Designing a minibinder against a MoaD/ThiS family protein

The starting design is a 68-residue minibinder with three helices, modelled with its first helix lying across strands of its target, a MoaD/ThiS family protein from Chloroflexota.

Starting design: QSAAERERIFREALNIGLIALRHMRRGGMSEEQFFREFVEFFSDPDDPEYQRIWREVWREVRRIARAA

Target: MRVELRLHGGLRELLPAAARGRGELELVPGAAVADLLAQLGVQRKVVVACNDAEVPATHALQDGDKIAIFSAVSGGQI

Structure prediction before any mutation:
Amino acid sequence: MRVELRLHGGLRELLPAAARGRGELELVPGAAVADLLAQLGVQRKVVVACNDAEVPATHALQDGDKIAIFSAVSGGQI
Amino acid sequence: QSAAERERIFREALNIGLIALRHMRRGGMSEEQFFREFVEFFSDPDDPEYQRIWREVWREVRRIARAA
């Protein structure tokens, strides 16, 4: 299963610089957002949008989903 | 690409920006700081077309925030 990624802000560092925060990620069929975040190595609070809608970490992913990720702020940075 | 494609990209970015506005308000970040950093945070400096779209999104999100 493959999903399209768009990483914003400092999260762009999780991908090669040439990718400019954009890429694709291969996931095990049946993977959820939590599995995606673990595979990317995300270790901070983030907001995840799947196909233009905010989703929880338990949200099941489908092939071809468009995933945007940005930092969750708590009185700090975005 | 097409006008339809650009409109689709704009709507997607607008949805992301509005989600971010809600999280800014819940997290207590100042609105001034949020909008000062908005375009740089979401756009890509190496993609001027994408940056222009995010400036348009910035205008719309700010307008919506003030109307509320």

In the binder's first helix, Ile16, Ile19 and Ala20 gather around target Phe70, and Ile16 also reaches target Ala68. Binder His23 rests against target Val47 and Glu54 and hydrogen bonds to the latter. In the second helix, Phe34 and Phe41 meet target Ile78, with Phe41 also touching target Ser71. In the following loop, Phe42 leans on target Phe70, and Asp46 makes a backbone hydrogen bond with target Arg20.

Every structure and outcome here is predicted, and none comes from measurement. Each step changes binder residues in the reference, meaning the best design so far, and is compared with it.

1. Could Arg8 to Leu, Phe34 to His and Asp47 to Asn boost binding to the target? Result: No, they likely reduce it greatly. Of the three original residues, only Phe34 has a steady contact, with target Ile78, and the variant cannot be placed reliably on the target. A polar histidine may suit that hydrophobic spot poorly, but the other changes could matter as much.

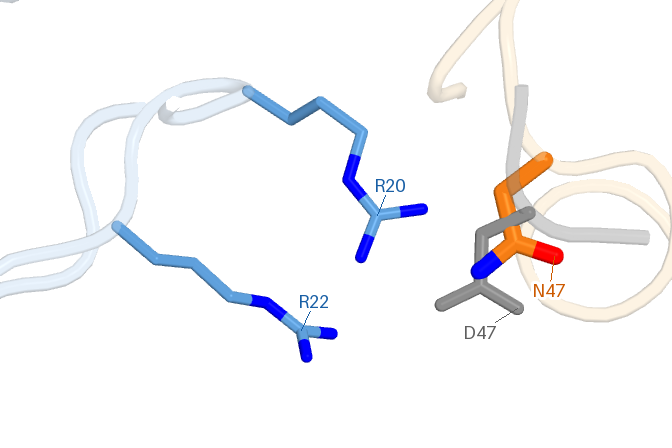
Binder Asp47 to Asn, with the old side chain in gray, the new one in orange, and target Arg20 and Arg22 in blue. Here and below, any dashes link polar atoms that lie close in one sampled model; the text counts only contacts that most of the models share.

2. What is the net effect on binding of His23 to Leu? Result: A large net loss is predicted. Histidine both touches target Val47 and hydrogen bonds to target Glu54, while the leucine variant has no dependable bound arrangement. Leucine can pack but has no side-chain donor, so this lone change suggests that the site needs a polar group.

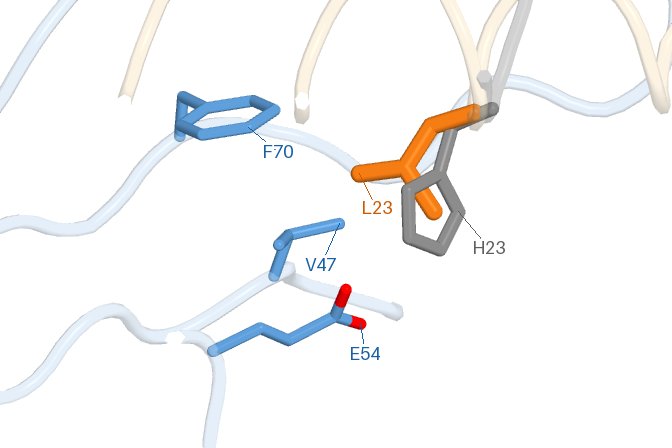
Binder His23 to Leu, shown with target Val47, Glu54 and Phe70.

3. How do Glu12 to Met, Glu40 to Lys and Phe42 to Ile affect complex formation? Result: It is predicted to be strongly disfavoured. Neither glutamate has a steady partner in the reference, whereas Phe42 lies against target Phe70. Losing that aromatic pairing is a plausible cost, though the variant's placement is too uncertain to show what replaces it.

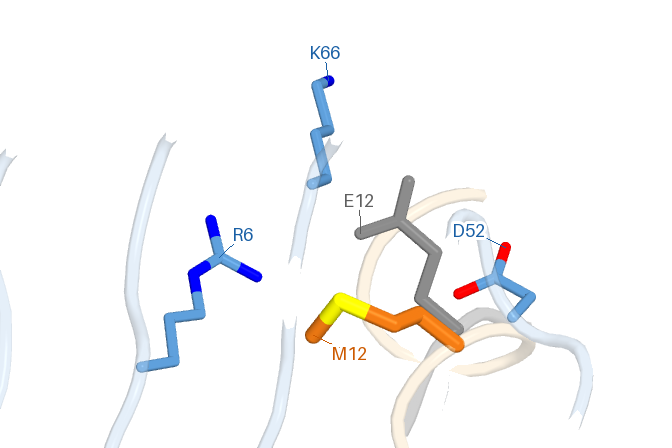
Binder Glu12 to Met, shown with target Arg6, Asp52 and Lys66.

4. Do Ile16 to Val, Gly27 to Glu and Phe41 to Ile reduce affinity for the target? Result: No, predicted affinity increases. Val16 keeps target Phe70 but lets go of Ala68, and position 27 has no steady contact either way. Where Phe41 met target Ser71 and Ile78, Ile41 meets target Phe70 and Val73, and its backbone hydrogen bonds to that of target Gly9. Binder Ile19 also gains target Asp52. Smaller side chains may let the helices settle better, although no change is tested alone. All three enter the reference.

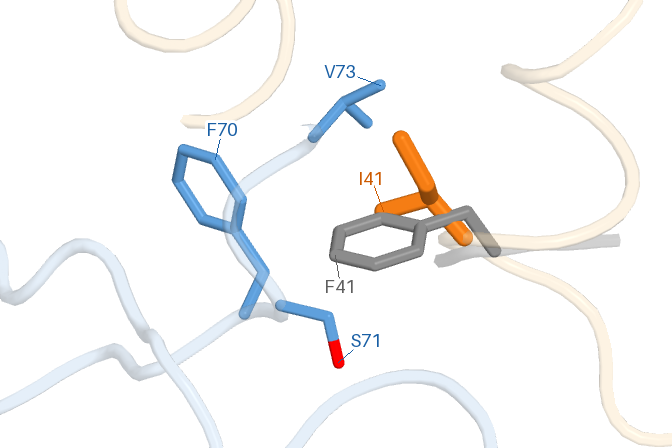
Binder Phe41 to Ile, shown with target Phe70, Ser71 and Val73.

5. Gain, loss or no change from Ile19 to Tyr and His23 to Trp? Result: A predicted loss. Tyr19 gives up target Asp52 but spreads over target Val47, Ala49, Ala53, Glu54 and Phe70, hydrogen bonding to Glu54's side chain and backbone. Trp23 touches target Val47 and Ala72 but lacks histidine's bond to Glu54. Broader contact does not help here, perhaps because two bulky rings a turn apart crowd the same patch.

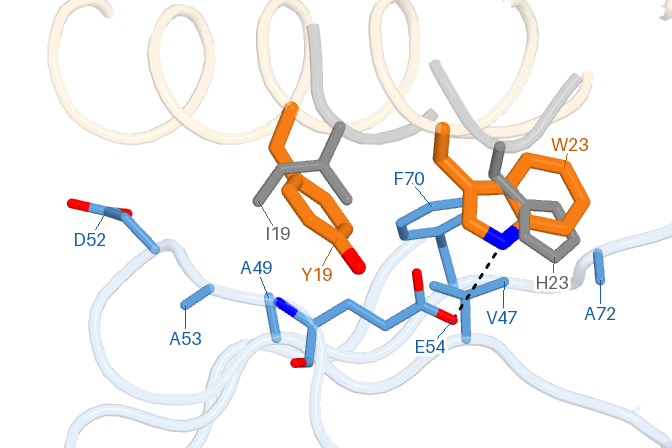
Binder Ile19 to Tyr and His23 to Trp, with target residues including Val47, Ala49, Glu54, Phe70 and Ala72.

6. Claim: the variant with Arg26 to Leu and Asp47 to Phe binds better than the reference. Agree or disagree? Result: Disagree; it is expected to bind far worse. In the current reference, Arg26 forms a salt bridge with target Glu54, and Asp47 with target Arg12. Hydrophobic replacements can make neither, which may be why no trustworthy complex emerges.

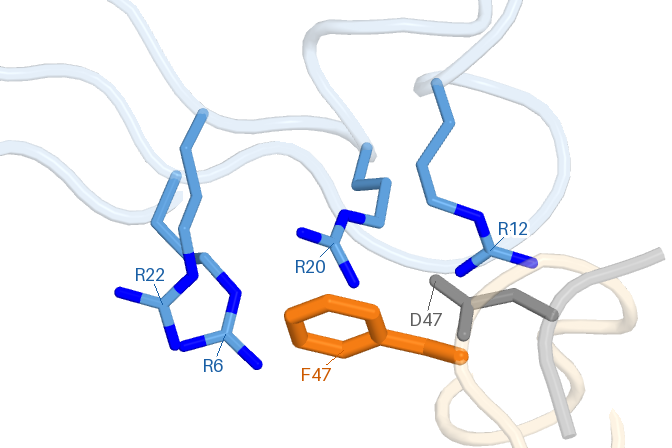
Binder Asp47 to Phe, shown with target Arg6, Arg12, Arg20 and Arg22.

7. Could Glu12 to Trp, Gln33 to Glu and Glu49 to Asp strengthen binding? Result: No, they likely weaken it. Trp12 lies against target Arg6 and Ala68, replacing a salt bridge to Arg6, while positions 33 and 49 remain without steady partners. The binder shifts, its Tyr50 loses target His8 and Arg12, and its Arg8 approaches the similarly charged target Lys66. The added packing seems a poor trade for the polar contacts.

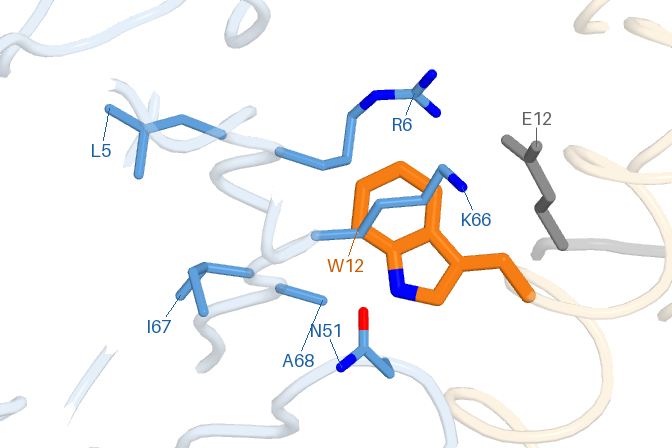
Binder Glu12 to Trp, with target residues including Arg6, Lys66 and Ala68.

8. What is the net effect of giving the reference Ile19 to Val and Met29 to Leu? Result: A net gain in predicted binding. Val19 retains target Asp52 and Phe70 and adds Ala49 and Glu54, while binder Val16 now reaches target Ala68. Leu29 touches target Val73 just as methionine did. The shorter valine may seat the first helix more snugly, but its effect is not isolated. Both changes are carried forward.

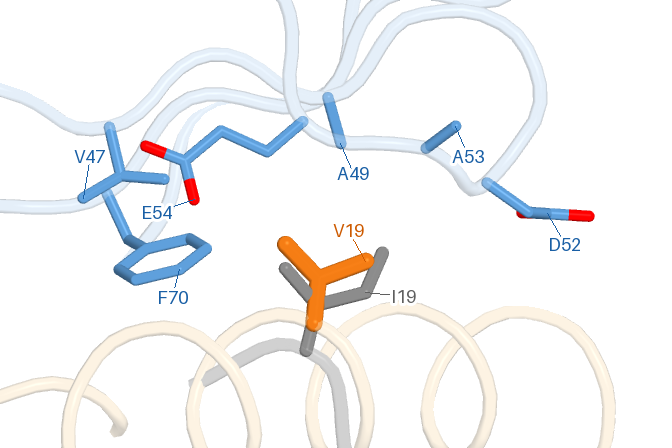
Binder Ile19 to Val, with target residues including Ala49, Asp52, Glu54 and Phe70.

9. What happens to complex formation with Ile41 to Leu and Trp54 to Gln? Result: It is predicted to be much less favourable. Leu41 keeps target Phe70 and adds His8 but loses the backbone bond to target Gly9. Gln54 lacks tryptophan's contact with target His8. The binder moves, separating His23 from its hydrogen bond to target Glu54 and Phe42 from target Phe70. Either change could be behind this rearrangement.

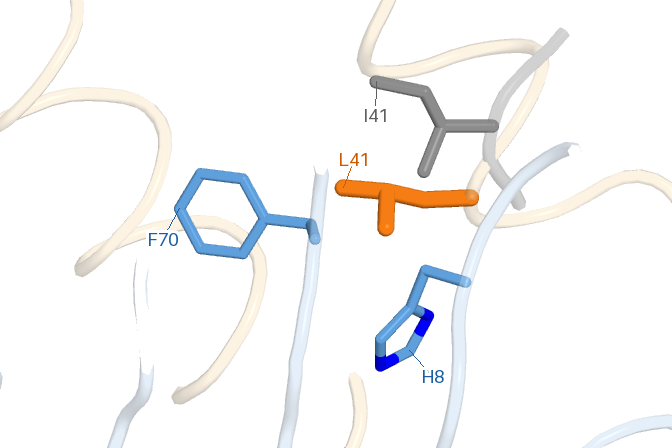
Binder Ile41 to Leu, shown with target His8 and Phe70.

10. Does Asp47 to Leu reduce the binder's affinity? Result: Yes, computed affinity falls sharply. Asp47 forms salt bridges with target Arg12 and Arg20, whereas leucine merely rests against Arg20. Binder Tyr50 also loses its hydrogen bond to target His8, and a new bridge from binder Asp46 to target Arg20 does not compensate. This single change suggests that the arginines need a negative charge at this particular point in the loop.

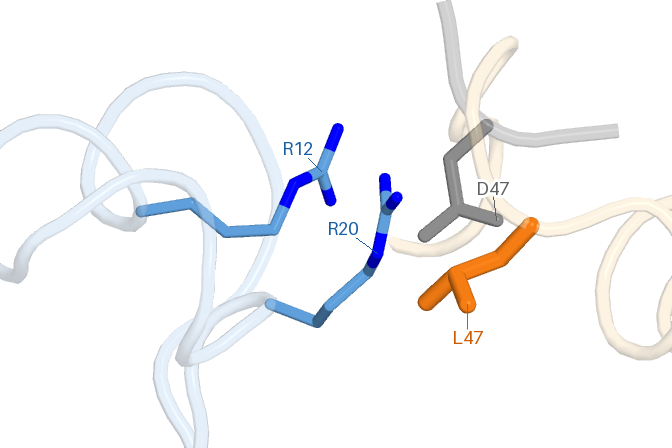
Binder Asp47 to Leu, shown with target Arg12 and Arg20.

11. Gain, loss or no change from Phe42 to Leu, Asp47 to Glu and Tyr50 to Ala? Result: A large predicted loss. Phe42 sits against target His8 and Phe70, but leucine only grazes His8. Glu47 keeps the bridge to target Arg20 and drops Arg12. Ala50 loses tyrosine's hydrogen bonds to target His8 and the Gly9 backbone, along with its packing against Arg12. All three positions give something up, so the cost cannot be apportioned.

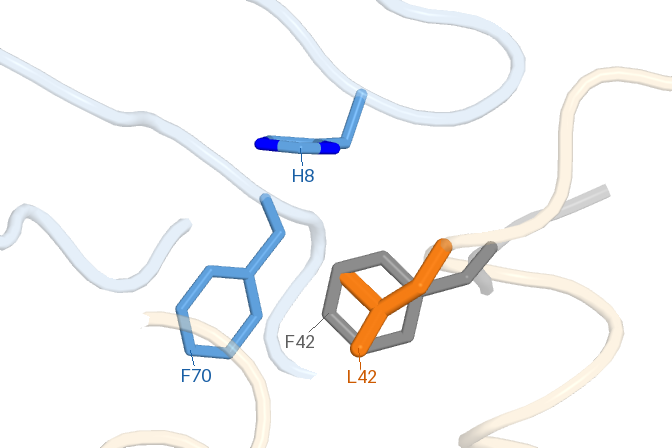
Binder Phe42 to Leu, shown with target His8 and Phe70.

12. Claim: His23 to Arg with Trp54 to Leu makes a better binder. Agree or disagree? Result: Disagree; modelled binding is far worse. Arg23 keeps target Val47, forms a salt bridge with Glu54 and hydrogen bonds to the backbone of target Gly75, so its contacts do not explain the drop. Leu54 loses target His8. Step 9 also removes Trp54, which hints that this ring matters, though neither step tests it alone.

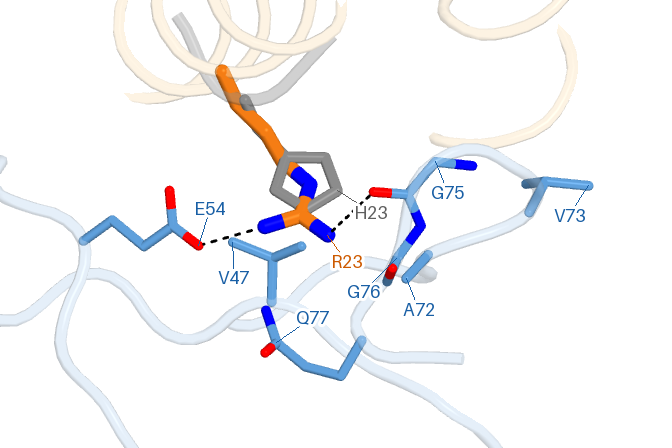
Binder His23 to Arg, with target residues including Val47, Glu54 and Gly75.

13. Could Glu12 to Lys and Ser43 to Asp boost binding? Result: No, they likely reduce it severely. Glu12 bridges to target Arg6 and Arg22, while Ser43 only brushes target Gly9. The variant has no reliable position on the target. Lysine would face two positive side chains, making repulsion a reasonable explanation, although Asp43 may contribute.

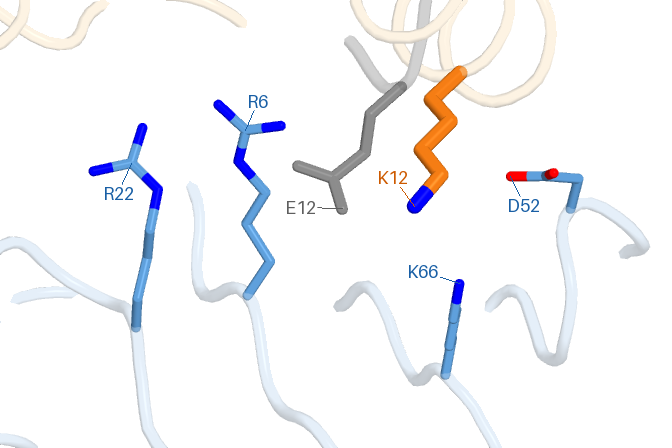
Binder Glu12 to Lys, shown with target Arg6, Arg22, Asp52 and Lys66.

14. What is the net effect of Ile9 to Val, Asn15 to Asp and Tyr50 to Phe? Result: A large net loss in predicted binding. Position 9 skims target Arg22 either way. Asp15 replaces a hydrogen bond to target Asp52 with a close approach of two negative charges. Phe50, lacking the hydroxyl, no longer holds target His8, Gly9 or Arg12, and binder Asp47 loses its Arg12 bridge. Both repulsion and the missing hydroxyl are plausible causes.

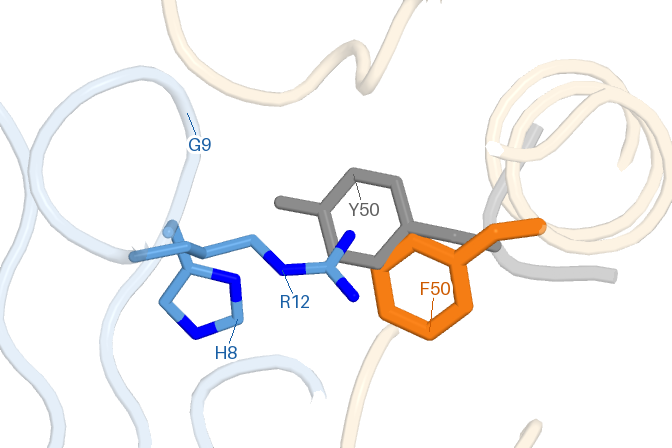
Binder Tyr50 to Phe, shown with target His8, Gly9 and Arg12.

15. How does complex formation respond to Ile9 to Gln, His23 to Leu and Tyr50 to Glu? Result: It is predicted to be heavily disfavoured. Gln9 loses a faint contact with target Arg22. Leu23 still touches target Val47 but cannot hydrogen bond to Glu54, consistent with step 2. Glu50 gains a salt bridge to target Arg12, yet the bonds to target His8 and Gly9 disappear, as does binder Asp44's own bridge to Arg12. The new charge pair may simply displace an existing one.

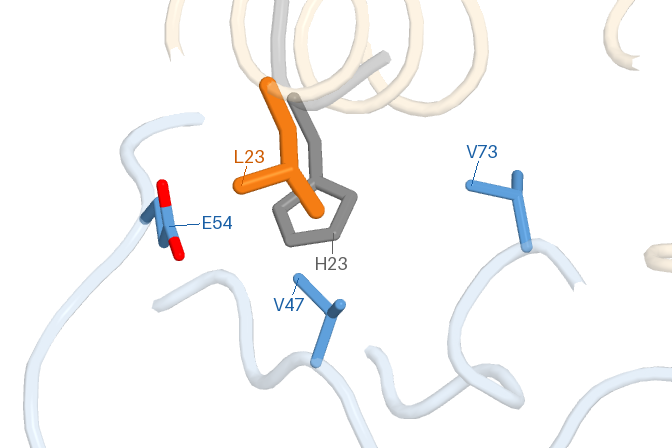
Binder His23 to Leu, shown with target Val47, Glu54 and Val73.

16. Do Phe35 to Tyr, Ser43 to Gly and Asp47 to Ala lower affinity? Result: Yes, predicted affinity drops steeply. Phe35 has no steady partner and Ser43 scarcely meets target Gly9, but alanine removes the charge that pairs with target Arg12 and Arg20. The variant yields no convincing complex. The missing charge fits step 10, and glycine may also loosen the loop.

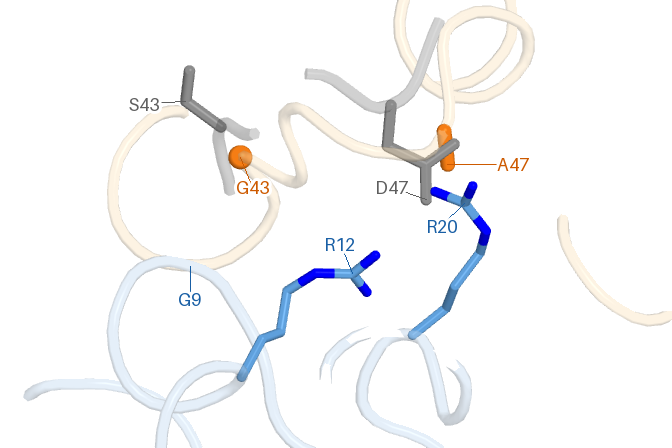
Binder Asp47 to Ala and Ser43 to Gly, shown with target Gly9, Arg12 and Arg20.

17. Gain, loss or no change from Met24 to Ala? Result: A predicted gain. Neither side chain has a steady target contact, so the effect appears indirect. Binder Val16 gains target His8 and Phe38 gains target Phe70, while Ile41 moves to target Ser71, giving up Phe70 and the backbone bond with Gly9. Removing bulk may let the binder's helices adjust against each other. Ala24 joins the reference.

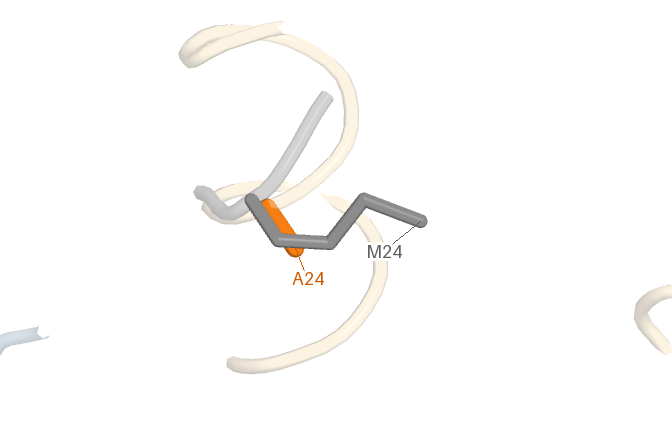
Binder Met24 to Ala, with no target residue near enough to be drawn.

18. Claim: Glu37 to Tyr with Asp47 to Glu improves on the reference. Agree or disagree? Result: Disagree; binding is predicted to be much weaker. Position 37, without a steady partner in the reference, now meets target Phe70 and Val73 and hydrogen bonds to the Ser71 backbone. Glu47, however, only grazes target Arg6 and Arg20, losing both of aspartate's salt bridges. The binder shifts, and its Val19 and Arg22 lose target Asp52. These losses seem to outweigh the tyrosine's contacts.

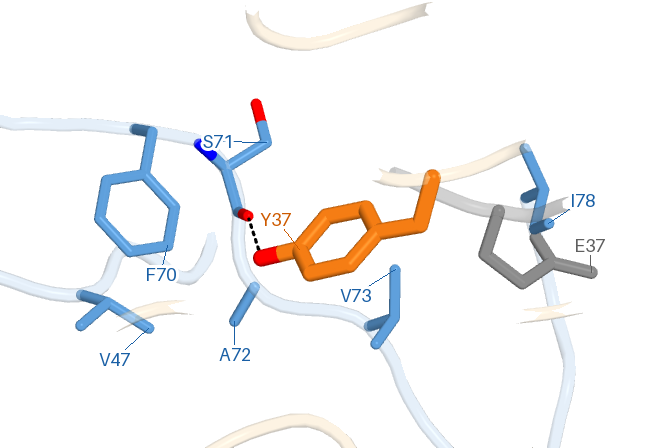
Binder Glu37 to Tyr, with target residues including Phe70, Ser71 and Val73.

19. Could Phe35 to Tyr and Asp47 to Glu tighten binding? Result: No, they likely weaken it greatly. Position 35 has no steady contact with either ring, and Glu47 bridges to target Arg20 but not Arg12. The binder repositions, breaking the links from Glu12 to target Arg6 and from His23 to target Glu54. Every Glu47 variant loses the Arg12 bridge, suggesting that length matters as well as charge, although each carries other changes.

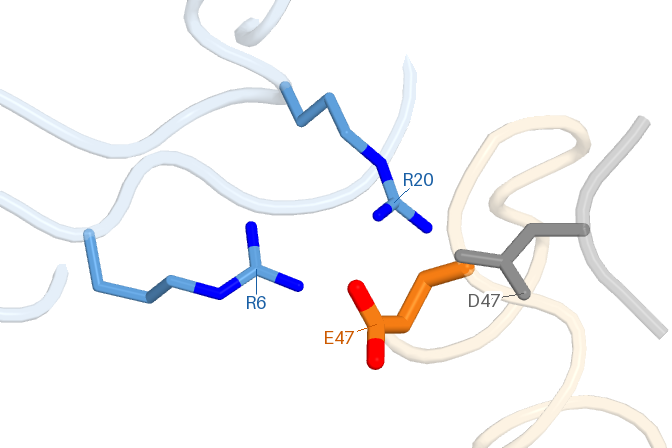
Binder Asp47 to Glu, shown with target Arg6 and Arg20.

The best design overall comes from step 17 and is predicted to bind far better than the start, with a confidently modelled interface. It carries Ile16 to Val, Ile19 to Val, Met24 to Ala, Gly27 to Glu, Met29 to Leu and Phe41 to Ile.

Final design: QSAAERERIFREALNVGLVALRHARREGLSEEQFFREFVEIFSDPDDPEYQRIWREVWREVRRIARAA

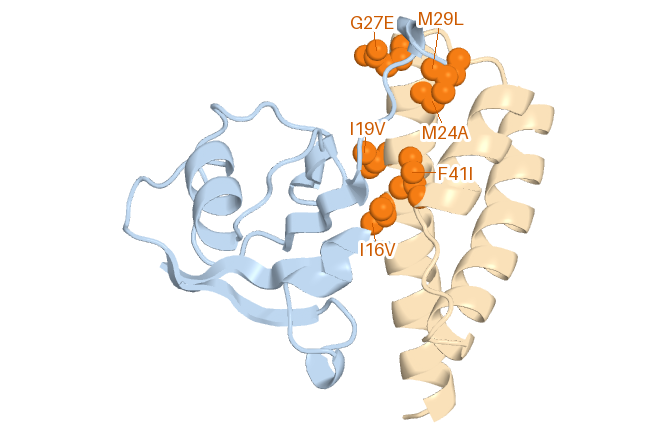
The whole final complex, with the target in pale blue, the binder in pale orange and the side chains that differ from the start as orange spheres.

Against this target, the predictions favour a compact hydrophobic centre around target Phe70. Small side chains at binder positions 16, 19 and 20 cover it, joined by Phe38 and Phe42, with Ile41 beside target Ser71. Away from the contact surface, alanine is preferred to methionine at 24, the only improvement traced to a single change.

Around that centre, they favour matched polar partners. Binder Glu12 pairs with target Arg6 and Arg22, Asp44 with target Arg12, and the short acid Asp47 with target Arg12 and Arg20. Facing the target's acids, binder Asn15 and Arg22 hydrogen bond to target Asp52, while His23 and Arg26 engage target Glu54. Binder Tyr50 supplies a ring for target Arg12 and hydrogen bonds for target His8 and Gly9.

The predictions most directly disfavour leucine in place of His23 or Asp47. Combined changes also argue against lengthening Asp47, replacing Phe42, Tyr50 or Trp54, putting bulky rings at both 19 and 23, or setting like charges against the target at 12 and 15. New contacts tend not to pay when they cost the binder these polar pairings.